# Tuning a minibinder against an ArsR family regulator

The target was an ArsR family transcriptional regulator from Sulfolobaceae: MTAKELLNPSILKILYILFKEGEINISKLAKETKLNYSTLLKYIEILEQKKLIEVIRGDRSKIIRLNYANPKVIILKNLFEELEDI

The starting binder had 85 residues: SEEEEEEELFFFRKVRRAVEKLSGGGGGSAAKFEAFAALMVYIVENDVTAEDLRKMSPEELEKVLKEYSKELEKEEEEEEEEEEN

The two are predicted to dock like this:
Amino acid sequence: MTAKELLNPSILKILYILFKEGEINISKLAKETKLNYSTLLKYIEILEQKKLIEVIRGDRSKIIRLNYANPKVIILKNLFEELEDI
Amino acid sequence: SEEEEEEELFFFRKVRRAVEKLSGGGGGSAAKFEAFAALMVYIVENDVTAEDLRKMSPEELEKVLKEYSKELEKEEEEEEEEEEN
Repeated sequence: MTAKELLNPSILKILYILFKEGEINISKLAKETKLNYSTLLKYIEILEQKKLIEVIRGDRSKIIRLNYANPKVIILKNLFEELEDI
Repeated sequence: SEEEEEEELFFFRKVRRAVEKLSGGGGGSAAKFEAFAALMVYIVENDVTAEDLRKMSPEELEKVLKEYSKELEKEEEEEEEEEEN
């Protein structure tokens, strides 16, 4: 399995937003990334397959959040926080 | 543990210094984004642990940052050309 799919600028923007906010409503994520909904769902599926995020389905919306059960997500969150302090 | 915390701080100081070198001291948000993206891809692609990162030399870190930042720029250029054509 390769991580080259993560070199996609739109996927990187999605991850940046998630590391900054922790979780986000899918409609707000689409607005912030300026992605159409079908494209966003495709990228969300990729991130979910790599176990970087989880999708939580509510009554009216999907909540996208980091998968903190994955040790790599914890490492990346700490890295993100340190880089933001620069 | 406190020893692990101190080693993590040492690693993050190396990252900070490498980003400053590659950005020429500008330190903009674009440089931070590129550094984060490069390290994220490296970590996921190579199944890297926190200990592996702490053992990484400053030279290895700079090489990773350069390699993946260059690759990201190449992917952006290819997307723009396809959309225009």

The site was mostly helical and hydrophobic. Binder helix 2 lay across target Leu12, Leu76 and Phe80, helix 1 met target Leu79 and Glu82, and helix 4 covered target Leu7 and Pro9.

All structures and outcomes here were computed, so each verdict reflects a prediction about the interface and not a measured affinity. Each trial modified the best design so far, called the template.

## Trial 1: L72I/E83A

L72I/E83A scored level with the template and was not kept. In helix 4, the branched Ile72 touched target Leu7 where leucine had touched target Leu12, swapping one hydrophobic partner for another. Binder position 83 had no steady contact either way.

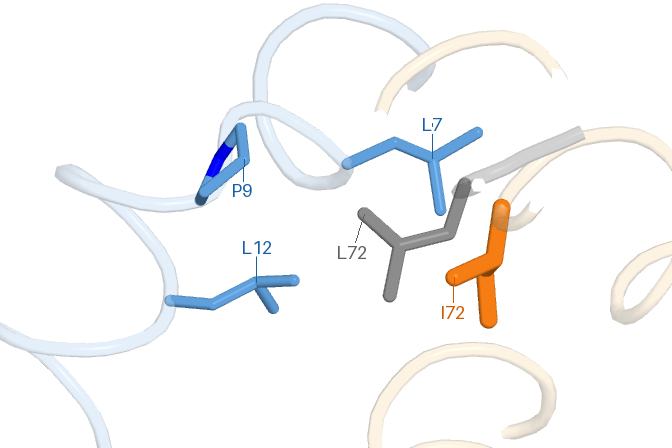
L72I beside target Leu7, Pro9 and Leu12, with the old side chain gray, the new one orange and target residues blue. Here and below, any dashes link polar atoms that lie close in one sampled model; the description keeps to bonds found in a majority of the models.

## Trial 2: E45I

E45I left computed binding about the same, and the template stood. Glu45 in helix 2 had touched target Ala3; isoleucine also reached target Thr2 and Leu6, but the wider contact brought no clear gain.

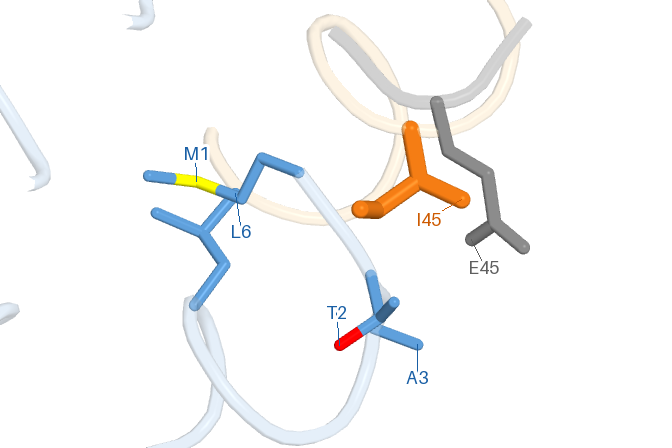
E45I near target Thr2, Ala3 and Leu6.

## Trial 3: F12M/I43E/E71N

F12M/I43E/E71N scored far below the template, and the binder could not be placed reliably. Binder Phe12 had covered target Leu79, Ile43 target Leu76, and Glu71 target Leu7. Putting a charge against leucine at binder position 43 may have been costly, though no substitution was isolated.

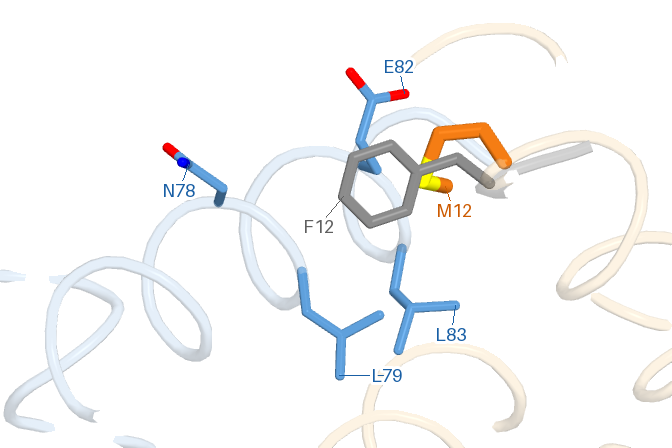
F12M overlaid on the template's pose, near target Asn78, Leu79 and Glu82.

## Trial 4: K32G/D47G

With K32G/D47G, computed binding fell sharply, and no trustworthy complex emerged. Binder Lys32 had rested against target Ile86, while loop residue Asp47 had formed a salt bridge with target Lys72. Glycine removed both side chains and may also have loosened the backbone.

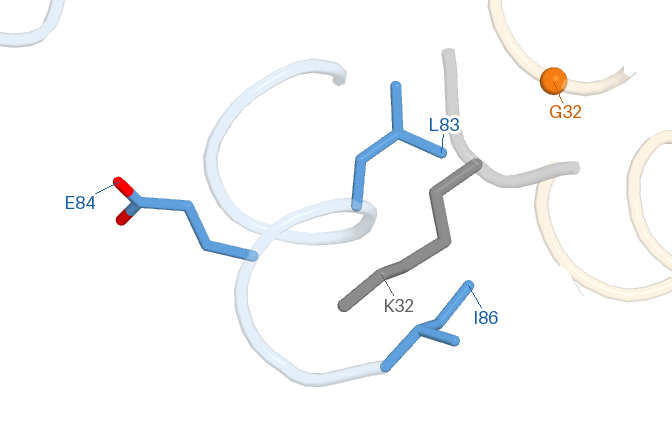
K32G near target Leu83, Glu84 and Ile86.

## Trial 5: F12Y

F12Y outperformed the template in silico and was kept. The helix 1 ring still lay against target Asn78, Leu79 and Glu82, and gained a hydrogen bond to that asparagine. Tyrosine plausibly suited this border between hydrophobic and polar surface.

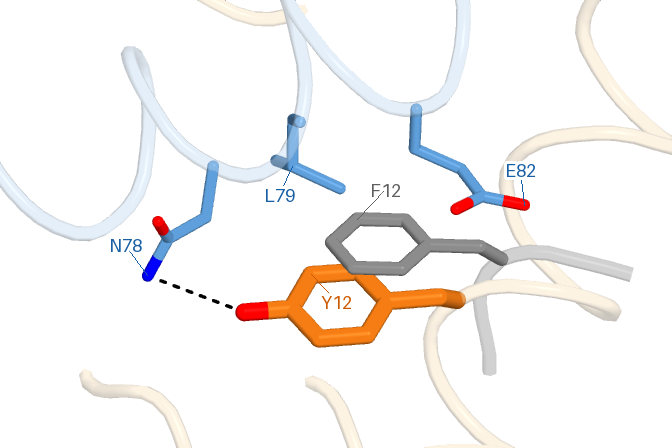
F12Y beside target Asn78, Leu79 and Glu82.

## Trial 6: E76M/E79Q

E76M/E79Q raised computed binding and joined the template. In helix 4, Met76 retained contact with target Pro9, while Gln79 kept a hydrogen bond to target Ser10 and also reached the proline. Neutral side chains may have suited that nonpolar ring better than glutamates.

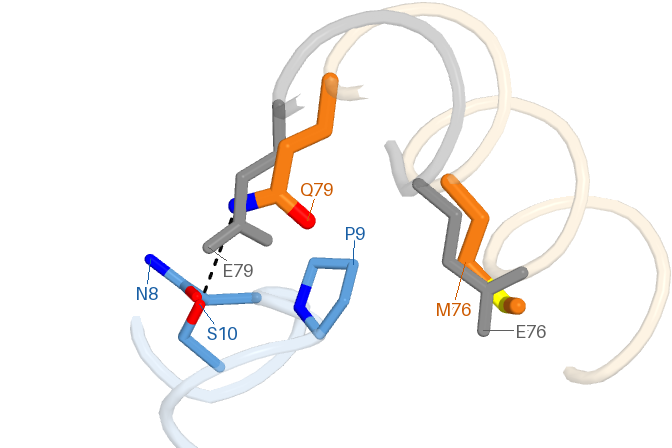
E76M/E79Q around target Asn8, Pro9 and Ser10.

## Trial 7: V44Y/E71R

V44Y/E71R underperformed in silico. Binder Val44 had sat against target Leu6 and Leu52; tyrosine extended to target Lys50 and Lys72 as well, but Arg71 largely let go of target Leu7. Binder Arg16 and Glu45 lost hydrogen bonds to the target backbone, perhaps because the bulky ring shifted the fit.

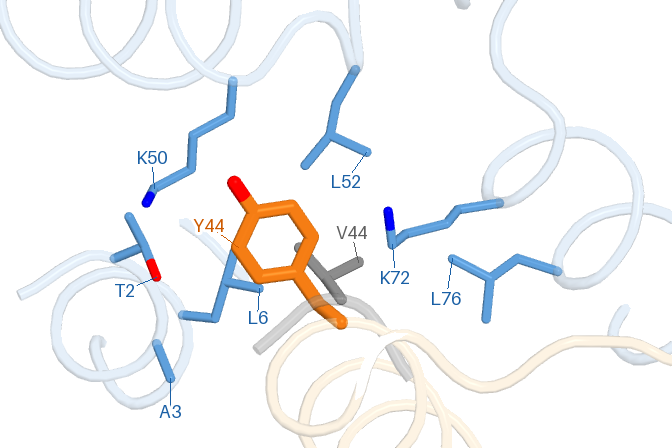
V44Y among target Leu6, Lys50, Leu52 and Lys72.

## Trial 8: E62L

E62L made no appreciable difference in silico and was dropped. Neither side chain at this helix 4 position engaged the target steadily.

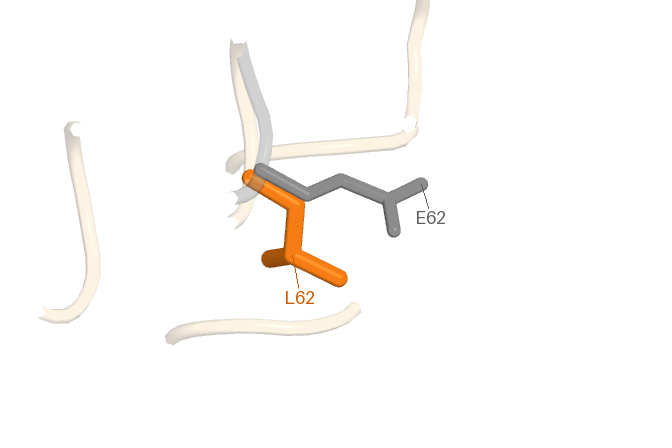
E62L, with no target residue close enough to draw.

## Trial 9: F36Y

F36Y made the design less likely to bind, by the model. Phe36 in helix 2 had nestled among target Tyr16, Phe19, Leu76, Leu79 and Phe80. Tyrosine kept only Leu79 of these and moved toward target Glu82 and Leu83, suggesting that the hydrophobic pocket disfavored a hydroxyl.

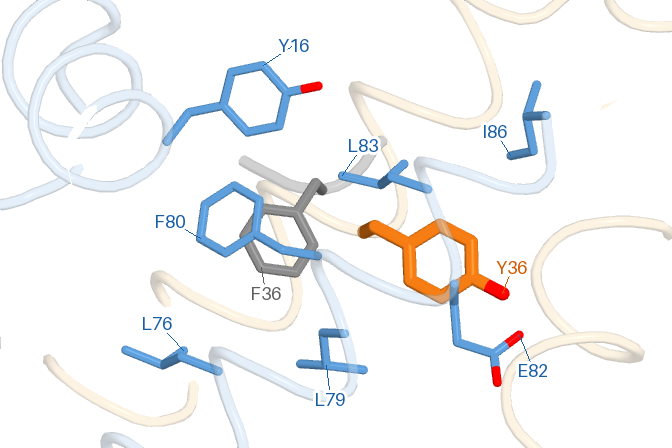
F36Y among target Tyr16, Leu79, Phe80 and Glu82.

## Trial 10: E45D/A50G/E71Y

E45D/A50G/E71Y scored below the template. The binder's shorter Asp45 lost target Leu6 and hydrogen-bonded to the backbone of target Ala3 instead. Gly50 only grazed target Ile75, while Tyr71 stayed on target Leu7. Binder Arg16 also lost its salt bridge to target Asp85, leaving several possible causes.

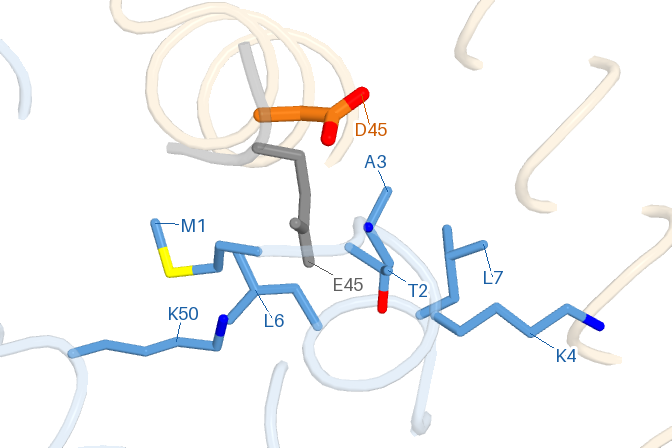
E45D near target Ala3, Leu6 and Leu7.

## Trial 11: V44L/A50S/E75K

Computed binding went up with V44L/A50S/E75K, and all three were carried forward. Binder Leu44 kept valine's partners and added target Lys72 and Leu76. Ser50 nearly lost target Ile75, and Lys75 retained target Leu7 and Pro9. Fuller packing by leucine was a plausible but unisolated cause, and the gain came despite binder Tyr12 losing its hydrogen bond.

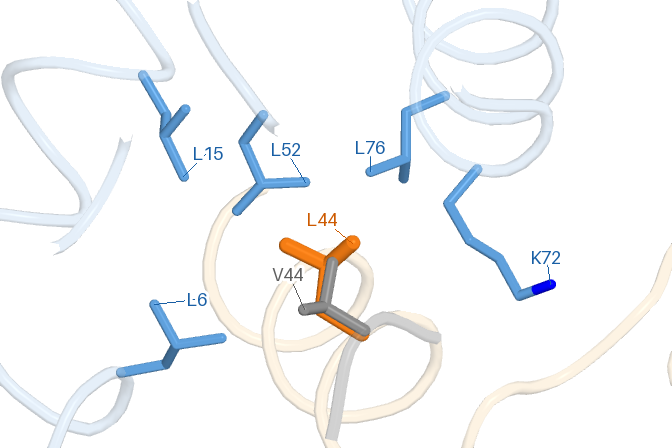
V44L among target Leu6, Leu52, Lys72 and Leu76.

## Trial 12: F36L/N46Y/Q79R

F36L/N46Y/Q79R underperformed badly in silico. The binder's smaller Leu36 lost target Phe19, Leu76 and Leu79, though it gained target Leu83. Arg79 traded the hydrogen bond to target Ser10 for contact with target Pro9, and binder position 46 remained unengaged. An underfilled pocket probably contributed.

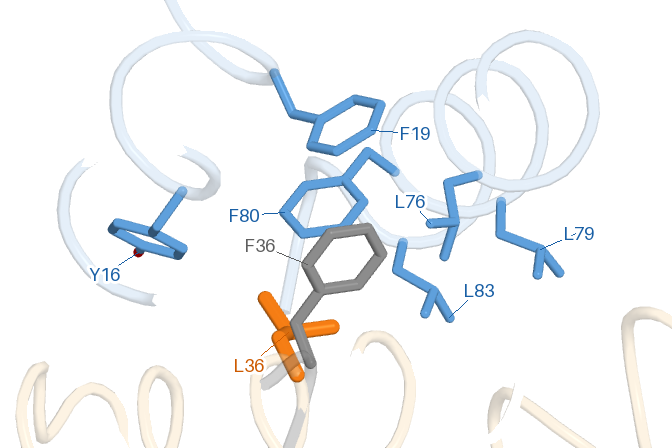
F36L among target Tyr16, Phe19, Phe80 and Leu83.

## Trial 13: S29P/K32G/E45I

S29P/K32G/E45I scored on a par with the template and was set aside. Binder position 29 had no steady partner, Gly32 gave up target Glu84 and Ile86, and Ile45 kept only target Ala3, without glutamate's hydrogen bonds. Those contacts were apparently dispensable in this combination.

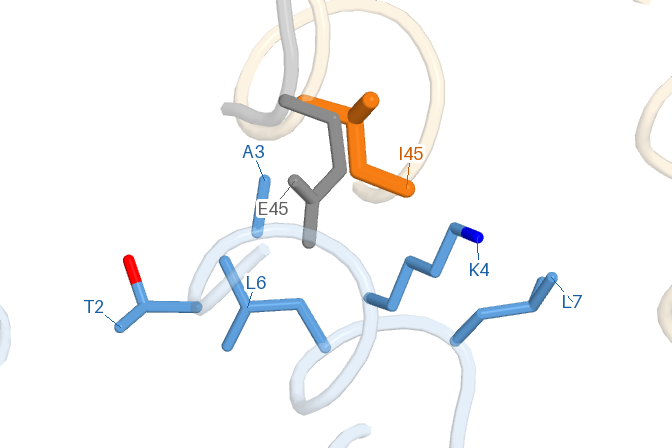
E45I near target Thr2, Ala3, Leu6 and Leu7.

## Trial 14: D47G

D47G alone sent computed binding far down. The binder loop lost its salt bridge to target Lys72, and the distant Arg16 lost interactions with target Glu82, Leu83 and Asp85. Aspartate may have anchored the whole pose, and its removal could have been enough to explain trial 4.

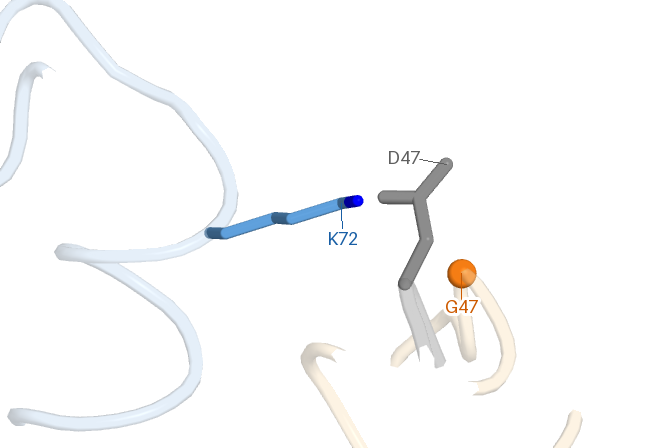
D47G beside target Lys72.

## Trial 15: V41A/E45I

V41A/E45I scored above the template and replaced it. Binder Val41 had pressed against target Leu7 and Leu12, which alanine merely brushed. Ile45 gave up glutamate's hydrogen bonds to the target backbone but covered target Ala3, Leu6 and Leu7. Since E45I had brought no gain earlier, its smaller neighbor one turn away may have made room, although the template had also changed since trial 2.

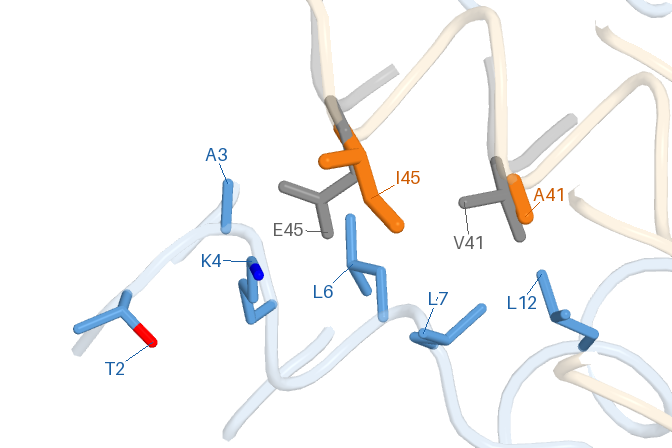
V41A/E45I near target Ala3, Leu6, Leu7 and Leu12.

## Trial 16: F36N/L44S

By the model, F36N/L44S was far less likely to bind. Binder Asn36 retained only target Tyr16, and Ser44 lost leucine's packing, leaving a backbone hydrogen bond to target Lys72. Small polar side chains presumably left both hydrophobic patches poorly covered.

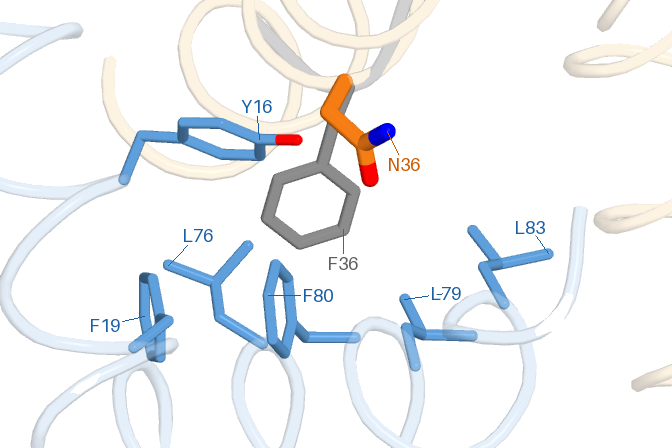
F36N among target Tyr16, Leu79, Phe80 and Leu83.

## Trial 17: Y12K/D47W/K75I

Y12K/D47W/K75I scored far below the template, with no dependable placement of the binder. It removed the ring beside target Leu79 and the acid paired with target Lys72, and altered the side chain facing target Leu7 and Pro9. Trial 14 made the missing aspartate a likely contributor.

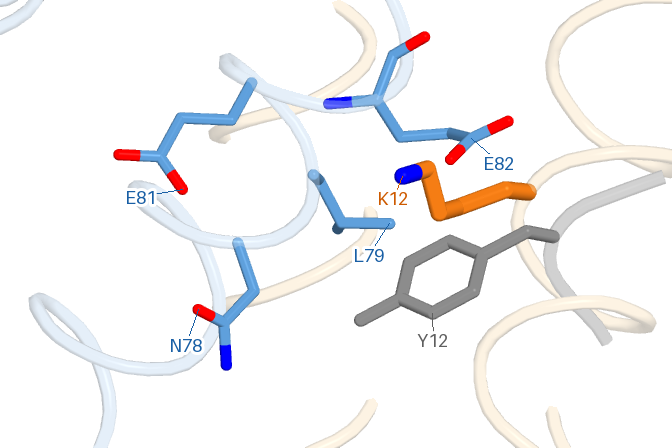
Y12K overlaid on the template's pose, near target Asn78, Leu79 and Glu82.

## Trial 18: R16V/F33Y/K75Y

Computed binding dropped steeply with R16V/F33Y/K75Y. Binder Val16 still touched target Leu83 and Ile86 but could not replace arginine's salt bridges to target Glu82 and Asp85. Tyr33 exchanged target Leu12 for a hydrogen bond to the backbone of target Pro9, while binder Tyr75 kept lysine's partners. Lost charge pairing was a reasonable suspect, though untested alone.

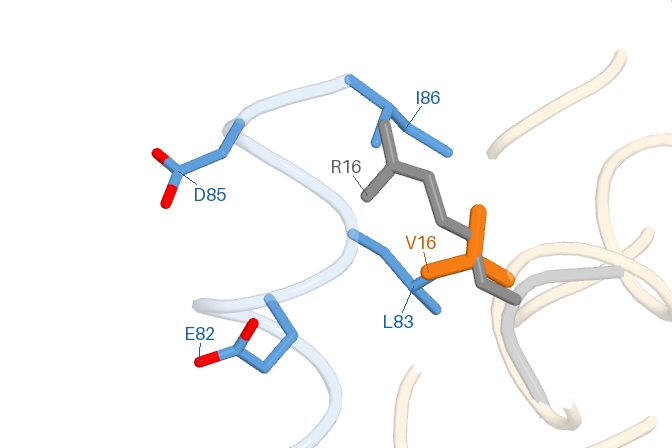
R16V near target Glu82, Leu83, Asp85 and Ile86.

## The final design: F12Y/V41A/V44L/E45I/A50S/E75K/E76M/E79Q

The best design came from trial 15 and scored far above the start, with a confidently predicted interface.

Its sequence was: SEEEEEEELFFYRKVRRAVEKLSGGGGGSAAKFEAFAALMAYILINDVTSEDLRKMSPEELEKVLKEYSKELEKKMEEQEEEEEN

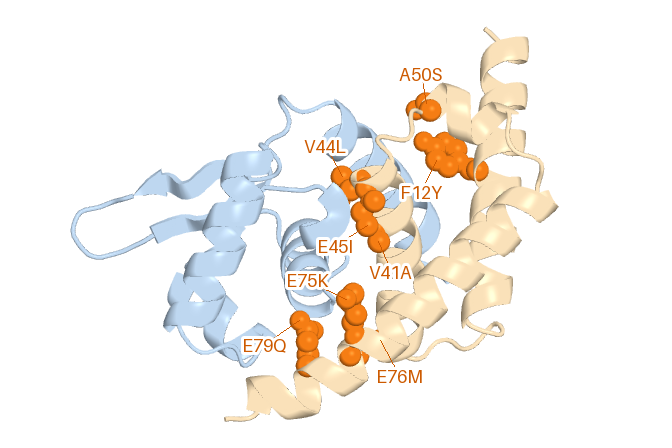
The final complex, with the target pale blue, the binder pale orange and side chains changed from the start as orange spheres.

## What this target wants from a binder

The predictions favored a hydrophobic face on binder helix 2: Phe36 against target Tyr16 and Phe80, supported by binder Phe33 and Met40, with Leu44 reaching target Leu6, Leu52 and Leu76. Binder Ile45 was favored together with Ala41.

Around that core, they favored complementary charges, with Asp47 facing target Lys72 and, less directly tested, Arg16 facing target Glu82 and Asp85. Binder Tyr12 suited the partly polar edge at target Asn78, and the neutral pair Met76 and Gln79 suited target Pro9.

The changes to avoid, by the model, were removing binder Asp47 and making binder position 36 smaller or more polar. Tyrosine or serine at binder position 44 and glutamate at 43 also appeared only in disfavored designs, though always alongside other substitutions.